Scientist: The target is a CDI immunity protein domain-containing protein from Bacillaceae: MLIDKQPVIQDFFSFLKSDLLYVLECLSRGEPWQDHMMGYELPEHSEEIEFKEGIMIFINTASYKEIIMNSSDFYGCLKEICMEFVGENQEQKIQVYVLMDKIKTVLNL

The starting minibinder is: PSVEEVLKREELRRPIKRLLRLLEQKGDEVSEELVRSFIMNAAADFDPREREVLKEALSKMSKEEIEALLRRVLEEMR

The two are predicted to dock like this:
């Protein structure tokens, strides 16, 4: 559960909700994404060899923090915020579910 | 210490790469103030003297000058 994760993970997914659909589209295409505050990088896009083991996330709101998440943990956290979003935005339920299925395939889960 | 010496701290290597990527992808949408705040946040735990060196130097530079400095710093860290 997201509440049990490190603060950097909780903050990343909490802030992701404000731009969720755009980020889901990027993920569904296997593309990296960032804004001025946070971002992620898929292993195939990293030039750092140590980052090829998982998904790098970072946040730089008050201080810079980064961590590597395995794909299963990343997807689980993403699913949790997607369910919250759908609960608050019922009209976008099908769109979110379609994107989540695509993302599962992109992450080889 | 000089601004270049402070920027060469290992703690800043990856944040600088992230900022340069942001500038490459969305540069027109990123203000000078956002560039400066990104760097200062990445140096949040630095010694006050180091943070003052950064703040003073960055306040005198355009976004383009900051980008050029960051690229030079990364090249010299290899």
């Amino acid at each position: 559960m997201l509440i049990d994760k490190q603060p950097v993970i909780q903050d990343f997914f909490s802030f992701l909700k404000s731009d969720l659909l755009y980020v889901l589209e990027c993920l569904s295409r296997g593309e990296p994404w960032q804004d001025h505050m946070m971002g992620y990088e898929l292993p195939e896009h990293s030039e750092e060899i140590e980052f090829k083991e998982g998904i790098m996330i970072f946040i730089n709101t008050a201080s810079y923090k980064e961590i590597i998440m395995n794909s299963s943990d990343f997807y689980g956290c993403l699913k949790e915020i997607c369910m919250e979003f759908v609960g608050e935005n019922q009209e976008q339920k099908i769109q979110v579910y379609v994107l989540m299925d695509k993302i599962k395939t992109v992450l080889n889960l | 210490p000089s601004v270049e010496e402070v920027l060469k701290r290992e703690e800043l290597r990856r944040p600088i790469k992230r900022l340069l990527r942001l500038l490459e992808q969305k540069g027109d949408e990123v203000s000078e103030e956002l560039v400066r705040s990104f760097i200062m946040n990445a140096a949040a735990d630095f010694d006050p003297r180091e943070r003052e060196v950064l703040k003073e130097a960055l306040s005198k530079m355009s976004k383009e000058e900051i980008e050029a400095l960051l690229r030079r710093v990364l090249e010299e860290m290899r």

Colleague: Every structure and effect on binding here is a computational prediction, not a measurement.

Scientist: The first design has R14H, L22N and F38R. Binder R14 touches target F51 and salt-bridges E66, while binder L22 rests on target D35 and H36, and binder F38 on target H36 and N60. Is binding preserved?

Colleague: No, it's predicted to be greatly reduced. H14 trades the salt bridge for a hydrogen bond, and N22 and R38 both leave target H36 for Q34. Losing a charge pair and the nonpolar cover on H36 may both matter.

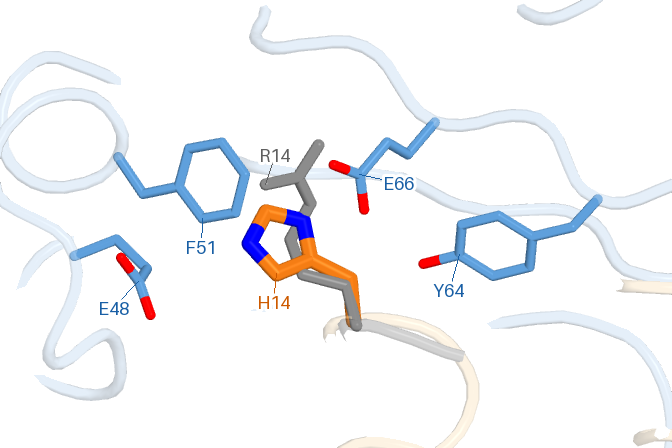
R14H, with the old side chain gray, the new one orange, and target E48, F51, Y64 and E66 blue. Throughout, dashed lines are the polar contacts of just the one model drawn; the discussion ignores those that don't recur across predictions.

Scientist: Next are R18Y and A42Y. Binder R18 pairs with target E41 and lies against M56, F58 and Y64; binder A42 grazes target N60 and Y64. I claim this binds better than the start. Agree?

Colleague: Disagree; it's predicted to bind worse. Y42 settles against target N60 and Y64, but Y18 loses the salt bridge, M56 and Y64. Binder F38 also loses target N60, perhaps crowded out by Y42.

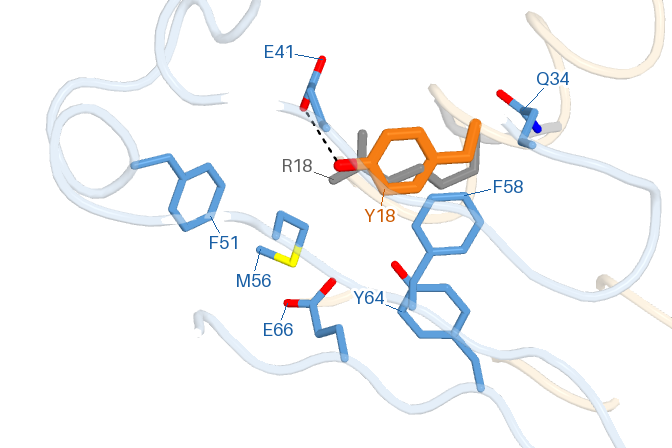
R18Y with target E41, M56, F58 and Y64.

Scientist: How do R18K, K26F and L34H change affinity? Binder K26 hydrogen-bonds to target Q34's backbone, and binder L34 touches target H36.

Colleague: Predicted affinity falls sharply. K18 keeps target E41 but loses M56 and Y64. F26 meets target D35 without the hydrogen bond, and binder H34 and F38 draw away from target H36. The losses probably add up.

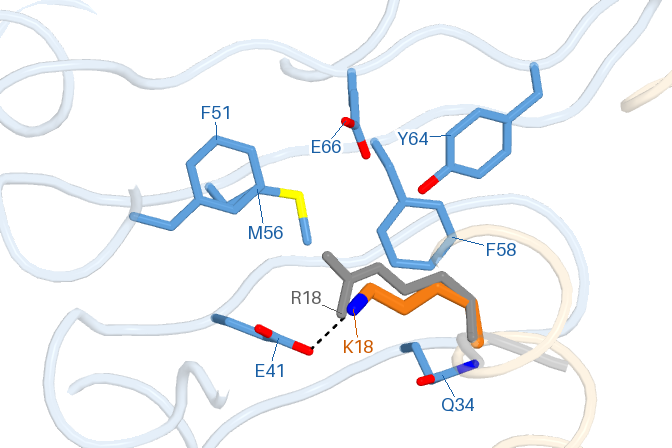
R18K with target E41, M56, F58 and Y64.

Scientist: Is binding preserved with S37A, M40L and N41S? Of these binder residues, only N41 makes steady contact, with target A62 and the backbone of T61.

Colleague: Yes, essentially preserved in the prediction, so the start remains the current lead. S41 loses A62 but keeps the hydrogen bond to T61, suggesting that a small polar side chain can suffice.

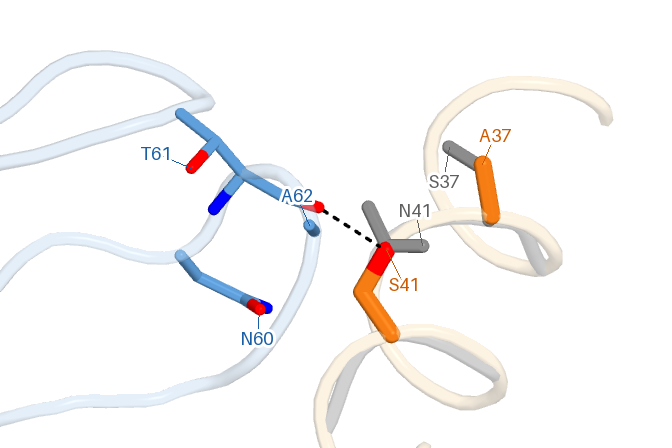
N41S and S37A with target N60, T61 and A62.

Scientist: R18H and R21K replace two binder arginines that pair with target E41. Claim: this is a better binder. Agree or disagree?

Colleague: Agree, it's predicted to bind better, and it becomes the current lead. K21 keeps its salt bridge. H18 gives up target E41 and M56, but retains F58, Y64 and the backbone hydrogen bond with Q34, and adds a hydrogen bond to Y64. A compact polar ring may suit this aromatic patch, though the mutations aren't separated.

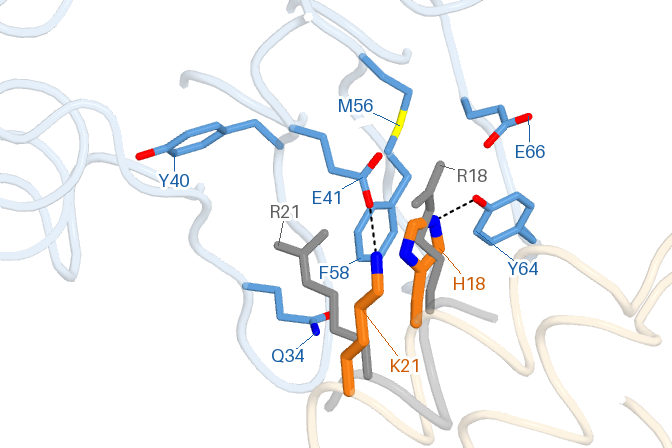
R18H and R21K with target Q34, E41, F58 and Y64.

Scientist: What do L22A and A44L do to affinity? Binder L22 sits against target D35 and H36, and A44, in a binder loop, against target S63.

Colleague: They're expected to lower it greatly. L44 still meets S63, but A22 reaches only H36, and binder K26 loses its hydrogen bond to target Q34. Alanine may be too short to support this target loop.

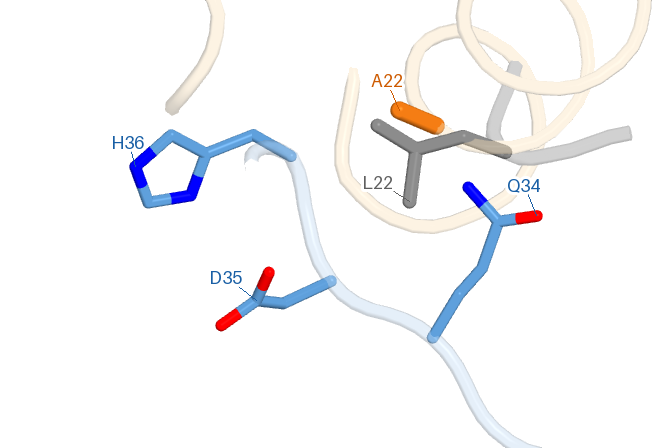
L22A with target Q34, D35 and H36.

Scientist: Does binding survive R14K and H18E? Binder R14 now pairs with target E48 and E66, and binder H18 lies on target F58 and Y64.

Colleague: No, predicted binding is much weaker. The binder can't be placed reliably, so contacts offer no explanation. Glutamate might be repelled by target E41 and E66.

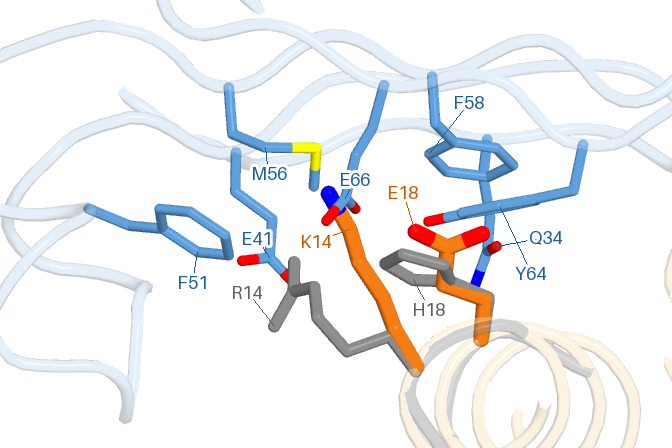
H18E and R14K laid onto the earlier design's pose, with target E41, F58, Y64 and E66.

Scientist: L22V and F38Y change two binder residues resting on target H36. Would you agree that this beats the current lead?

Colleague: I disagree; modelled binding is worse. V22 touches target Q34, D35 and H36, and Y38 keeps phenylalanine's contacts, so the contacts don't explain the decline.

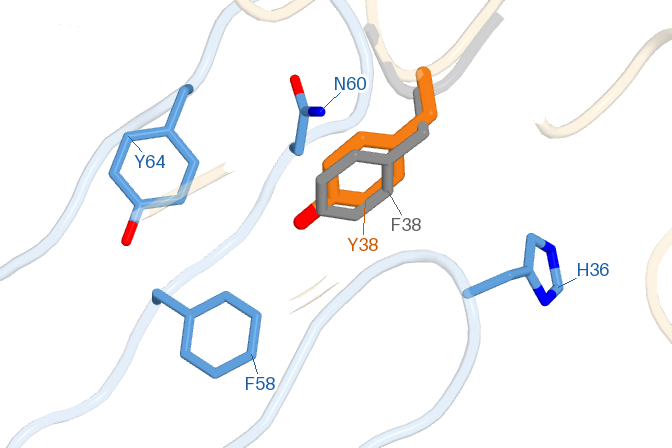
F38Y with target H36, F58, N60 and Y64.

Scientist: How do H18I and Q25F affect affinity? Binder H18 hydrogen-bonds to target Y64, while binder Q25 only brushes target Q34.

Colleague: They lower the computed affinity. I18 keeps target F58 but loses Y64, and F25 finds no lasting partner. Isoleucine's side chain cannot hydrogen-bond, which may contribute.

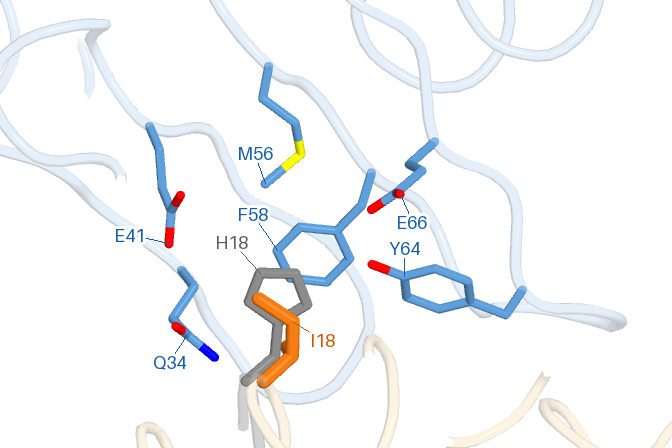
H18I with target Q34, F58 and Y64.

Scientist: Is binding preserved with K21R and L34E? Binder K21 pairs with target E41, and L34, on the binder's third helix, leans on target H36.

Colleague: Preserved and improved, by prediction, making this the current lead. R21 and E34 keep those partners, and binder F38 gains target F58. Glutamate may suit the neighboring histidine, but neither mutation can take the credit alone.

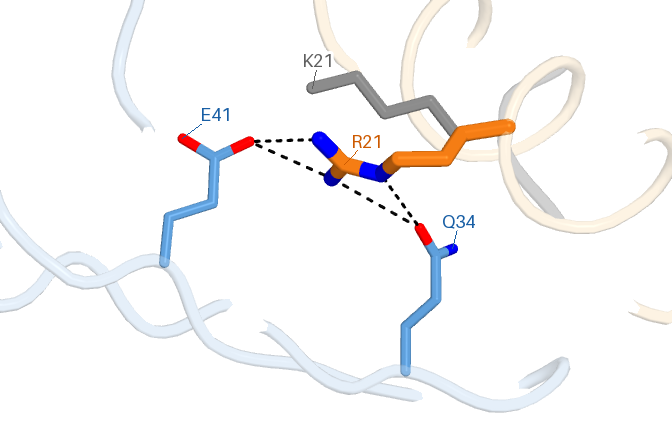
K21R with target Q34 and E41.

Scientist: Take K17R and N41D. Binder K17 pairs with target E47 and E48; binder N41 hydrogen-bonds to the target backbone at N60 and T61. Suppose I call this a better binder?

Colleague: I'd disagree; it's predicted to bind worse. R17 switches to target E41, and D41 touches target A62 but loses the backbone bonds. Unlike asparagine, charged aspartate has no side-chain hydrogen to donate, a plausible reason.

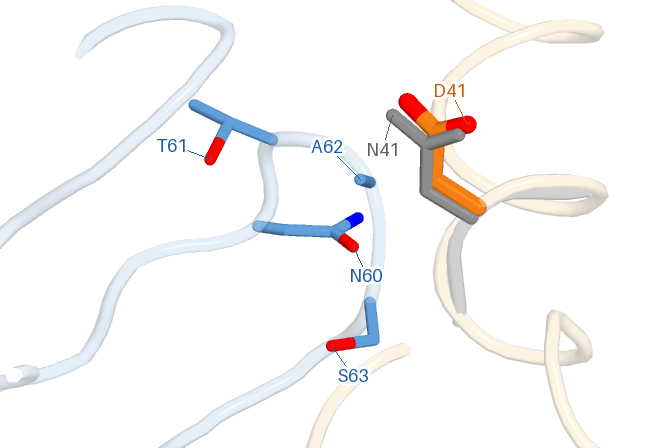
N41D with target N60, T61, A62 and S63.

Scientist: How do L22I and K26E change affinity? Binder L22 covers target Q34, D35 and H36, and binder K26 bonds to that loop's backbone.

Colleague: Expected affinity drops steeply. I22 keeps its partners, but E26 loses the hydrogen bond, and binder A42 loses its backbone bond with target N60. A negative charge near target D35 is probably unfavorable.

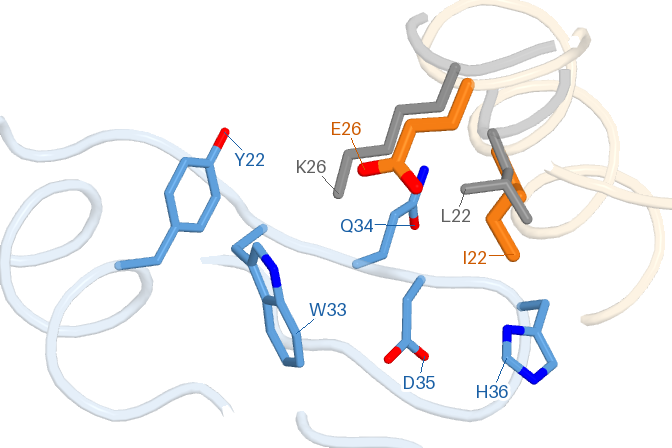
L22I and K26E with target Q34, D35 and H36.

Scientist: Now R13E, H18S and F38I. Binder R13 pairs with target E48, while binder H18 and F38 both touch target F58. Is binding preserved?

Colleague: No, it's predicted to be far weaker, with no dependable placement to inspect. Reversing a charge beside E48 and removing two rings could each hurt.

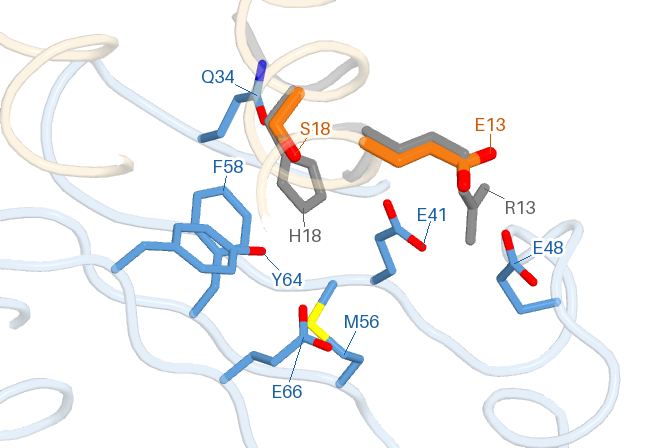
H18S and R13E with target E41, E48, F58 and Y64.

Scientist: Consider R14P, R21K and L22V. Binder R14 salt-bridges target E41, E48 and E66, binder R21 shares E41, and binder L22 covers the target's Q34 loop. Claim: this improves on the current lead. Agree?

Colleague: Disagree; computed binding is far worse. K21 and V22 keep their partners, but P14 touches only target Y64, and binder R13, H18 and F38 lose contacts too. Proline removes the charge and may distort the second helix.

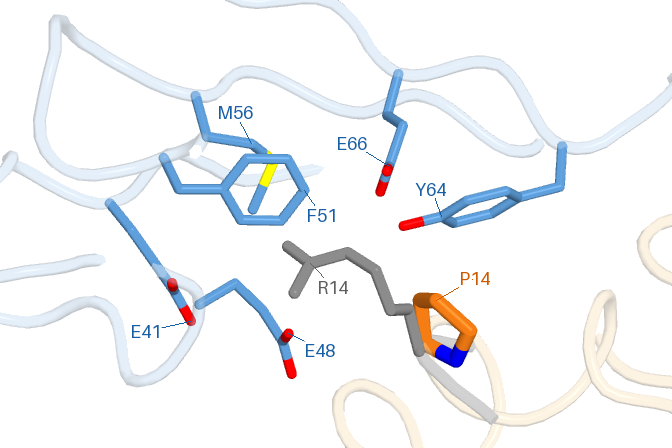
R14P with target E41, E48, F51, Y64 and E66.

Scientist: What happens to affinity with R14G and H18E? These replace the binder's arginine among the target glutamates and its histidine on target F58 and Y64.

Colleague: It's predicted to fall a long way, and the binding arrangement is uncertain. Presumably glycine forfeits the salt bridges while glutamate brings negative charge to an acidic surface.

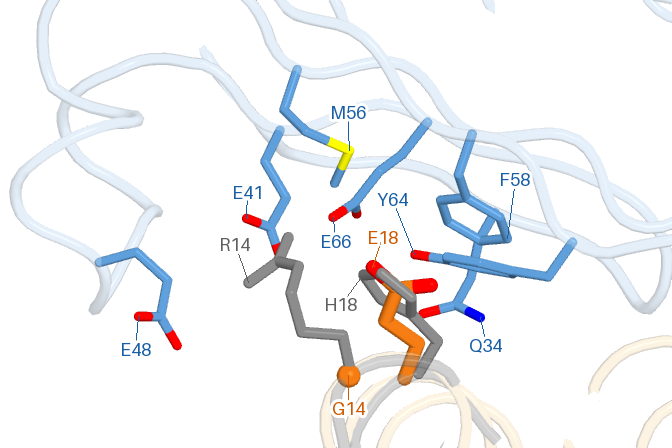
H18E and R14G laid onto the earlier design's pose, with target E41, E48, F58 and E66.

Scientist: Is binding preserved with I16L, R21K and D28G? Binder R21 pairs with target E41; binder I16 and D28 have no consistent target partner.

Colleague: Preserved and improved in the prediction, so this becomes the current lead. K21 keeps the salt bridge, and L16 and G28 make no steady contact, leaving the gain unexplained.

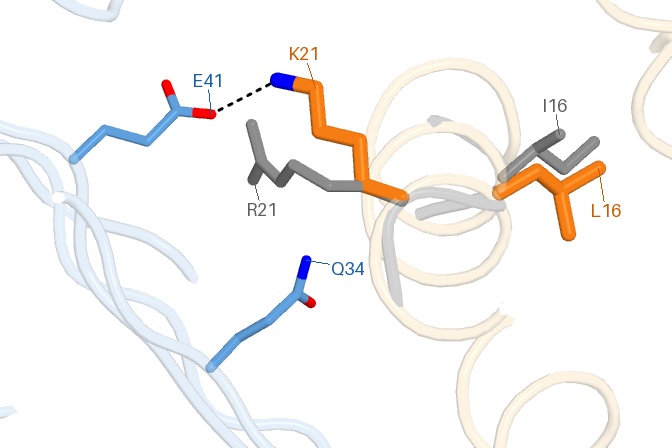
R21K and I16L with target Q34 and E41.

Scientist: Which design is best overall?

Colleague: That one. It carries I16L, R18H, R21K, D28G and L34E, and is predicted to bind far better than the start, with a confidently modelled interface: PSVEEVLKREELRRPLKHLLKLLEQKGGEVSEEEVRSFIMNAAADFDPREREVLKEALSKMSKEEIEALLRRVLEEMR

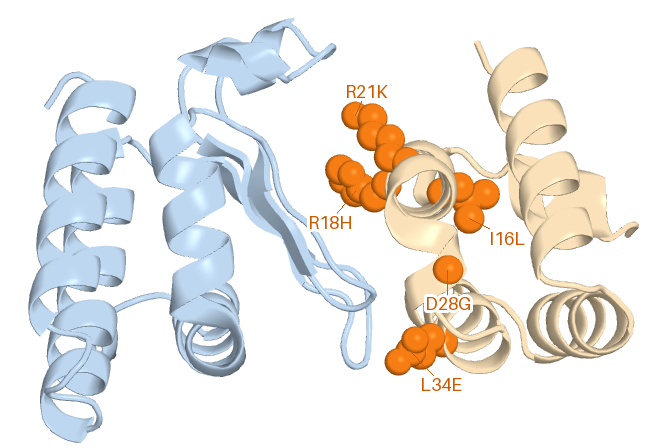
The final complex, with the target pale blue, the binder pale orange, and side chains that differ from the start as orange spheres.

Scientist: What does this target want from a binder?

Colleague: The predictions favor positive charges along the binder's second helix: R13, R14, K17 and lysine or arginine at 21, facing target E41, E47, E48 and E66. Among them, they favor histidine at binder 18, against target F58 and Y64.

The target loop from Q34 to H36 appears to suit binder L22 and F38 for packing, and binder K26 and E34 for hydrogen bonds, with E34 bonding to target H36 in the final design. Binder position 41 seems to need a donor, such as asparagine or serine, for the target backbone at T61.

Because the mutations come in groups, these preferences are inferences. The predictions argue against replacing binder R14, L22 or F38, even conservatively, and against acidic side chains at binder 13, 18, 26 or 41.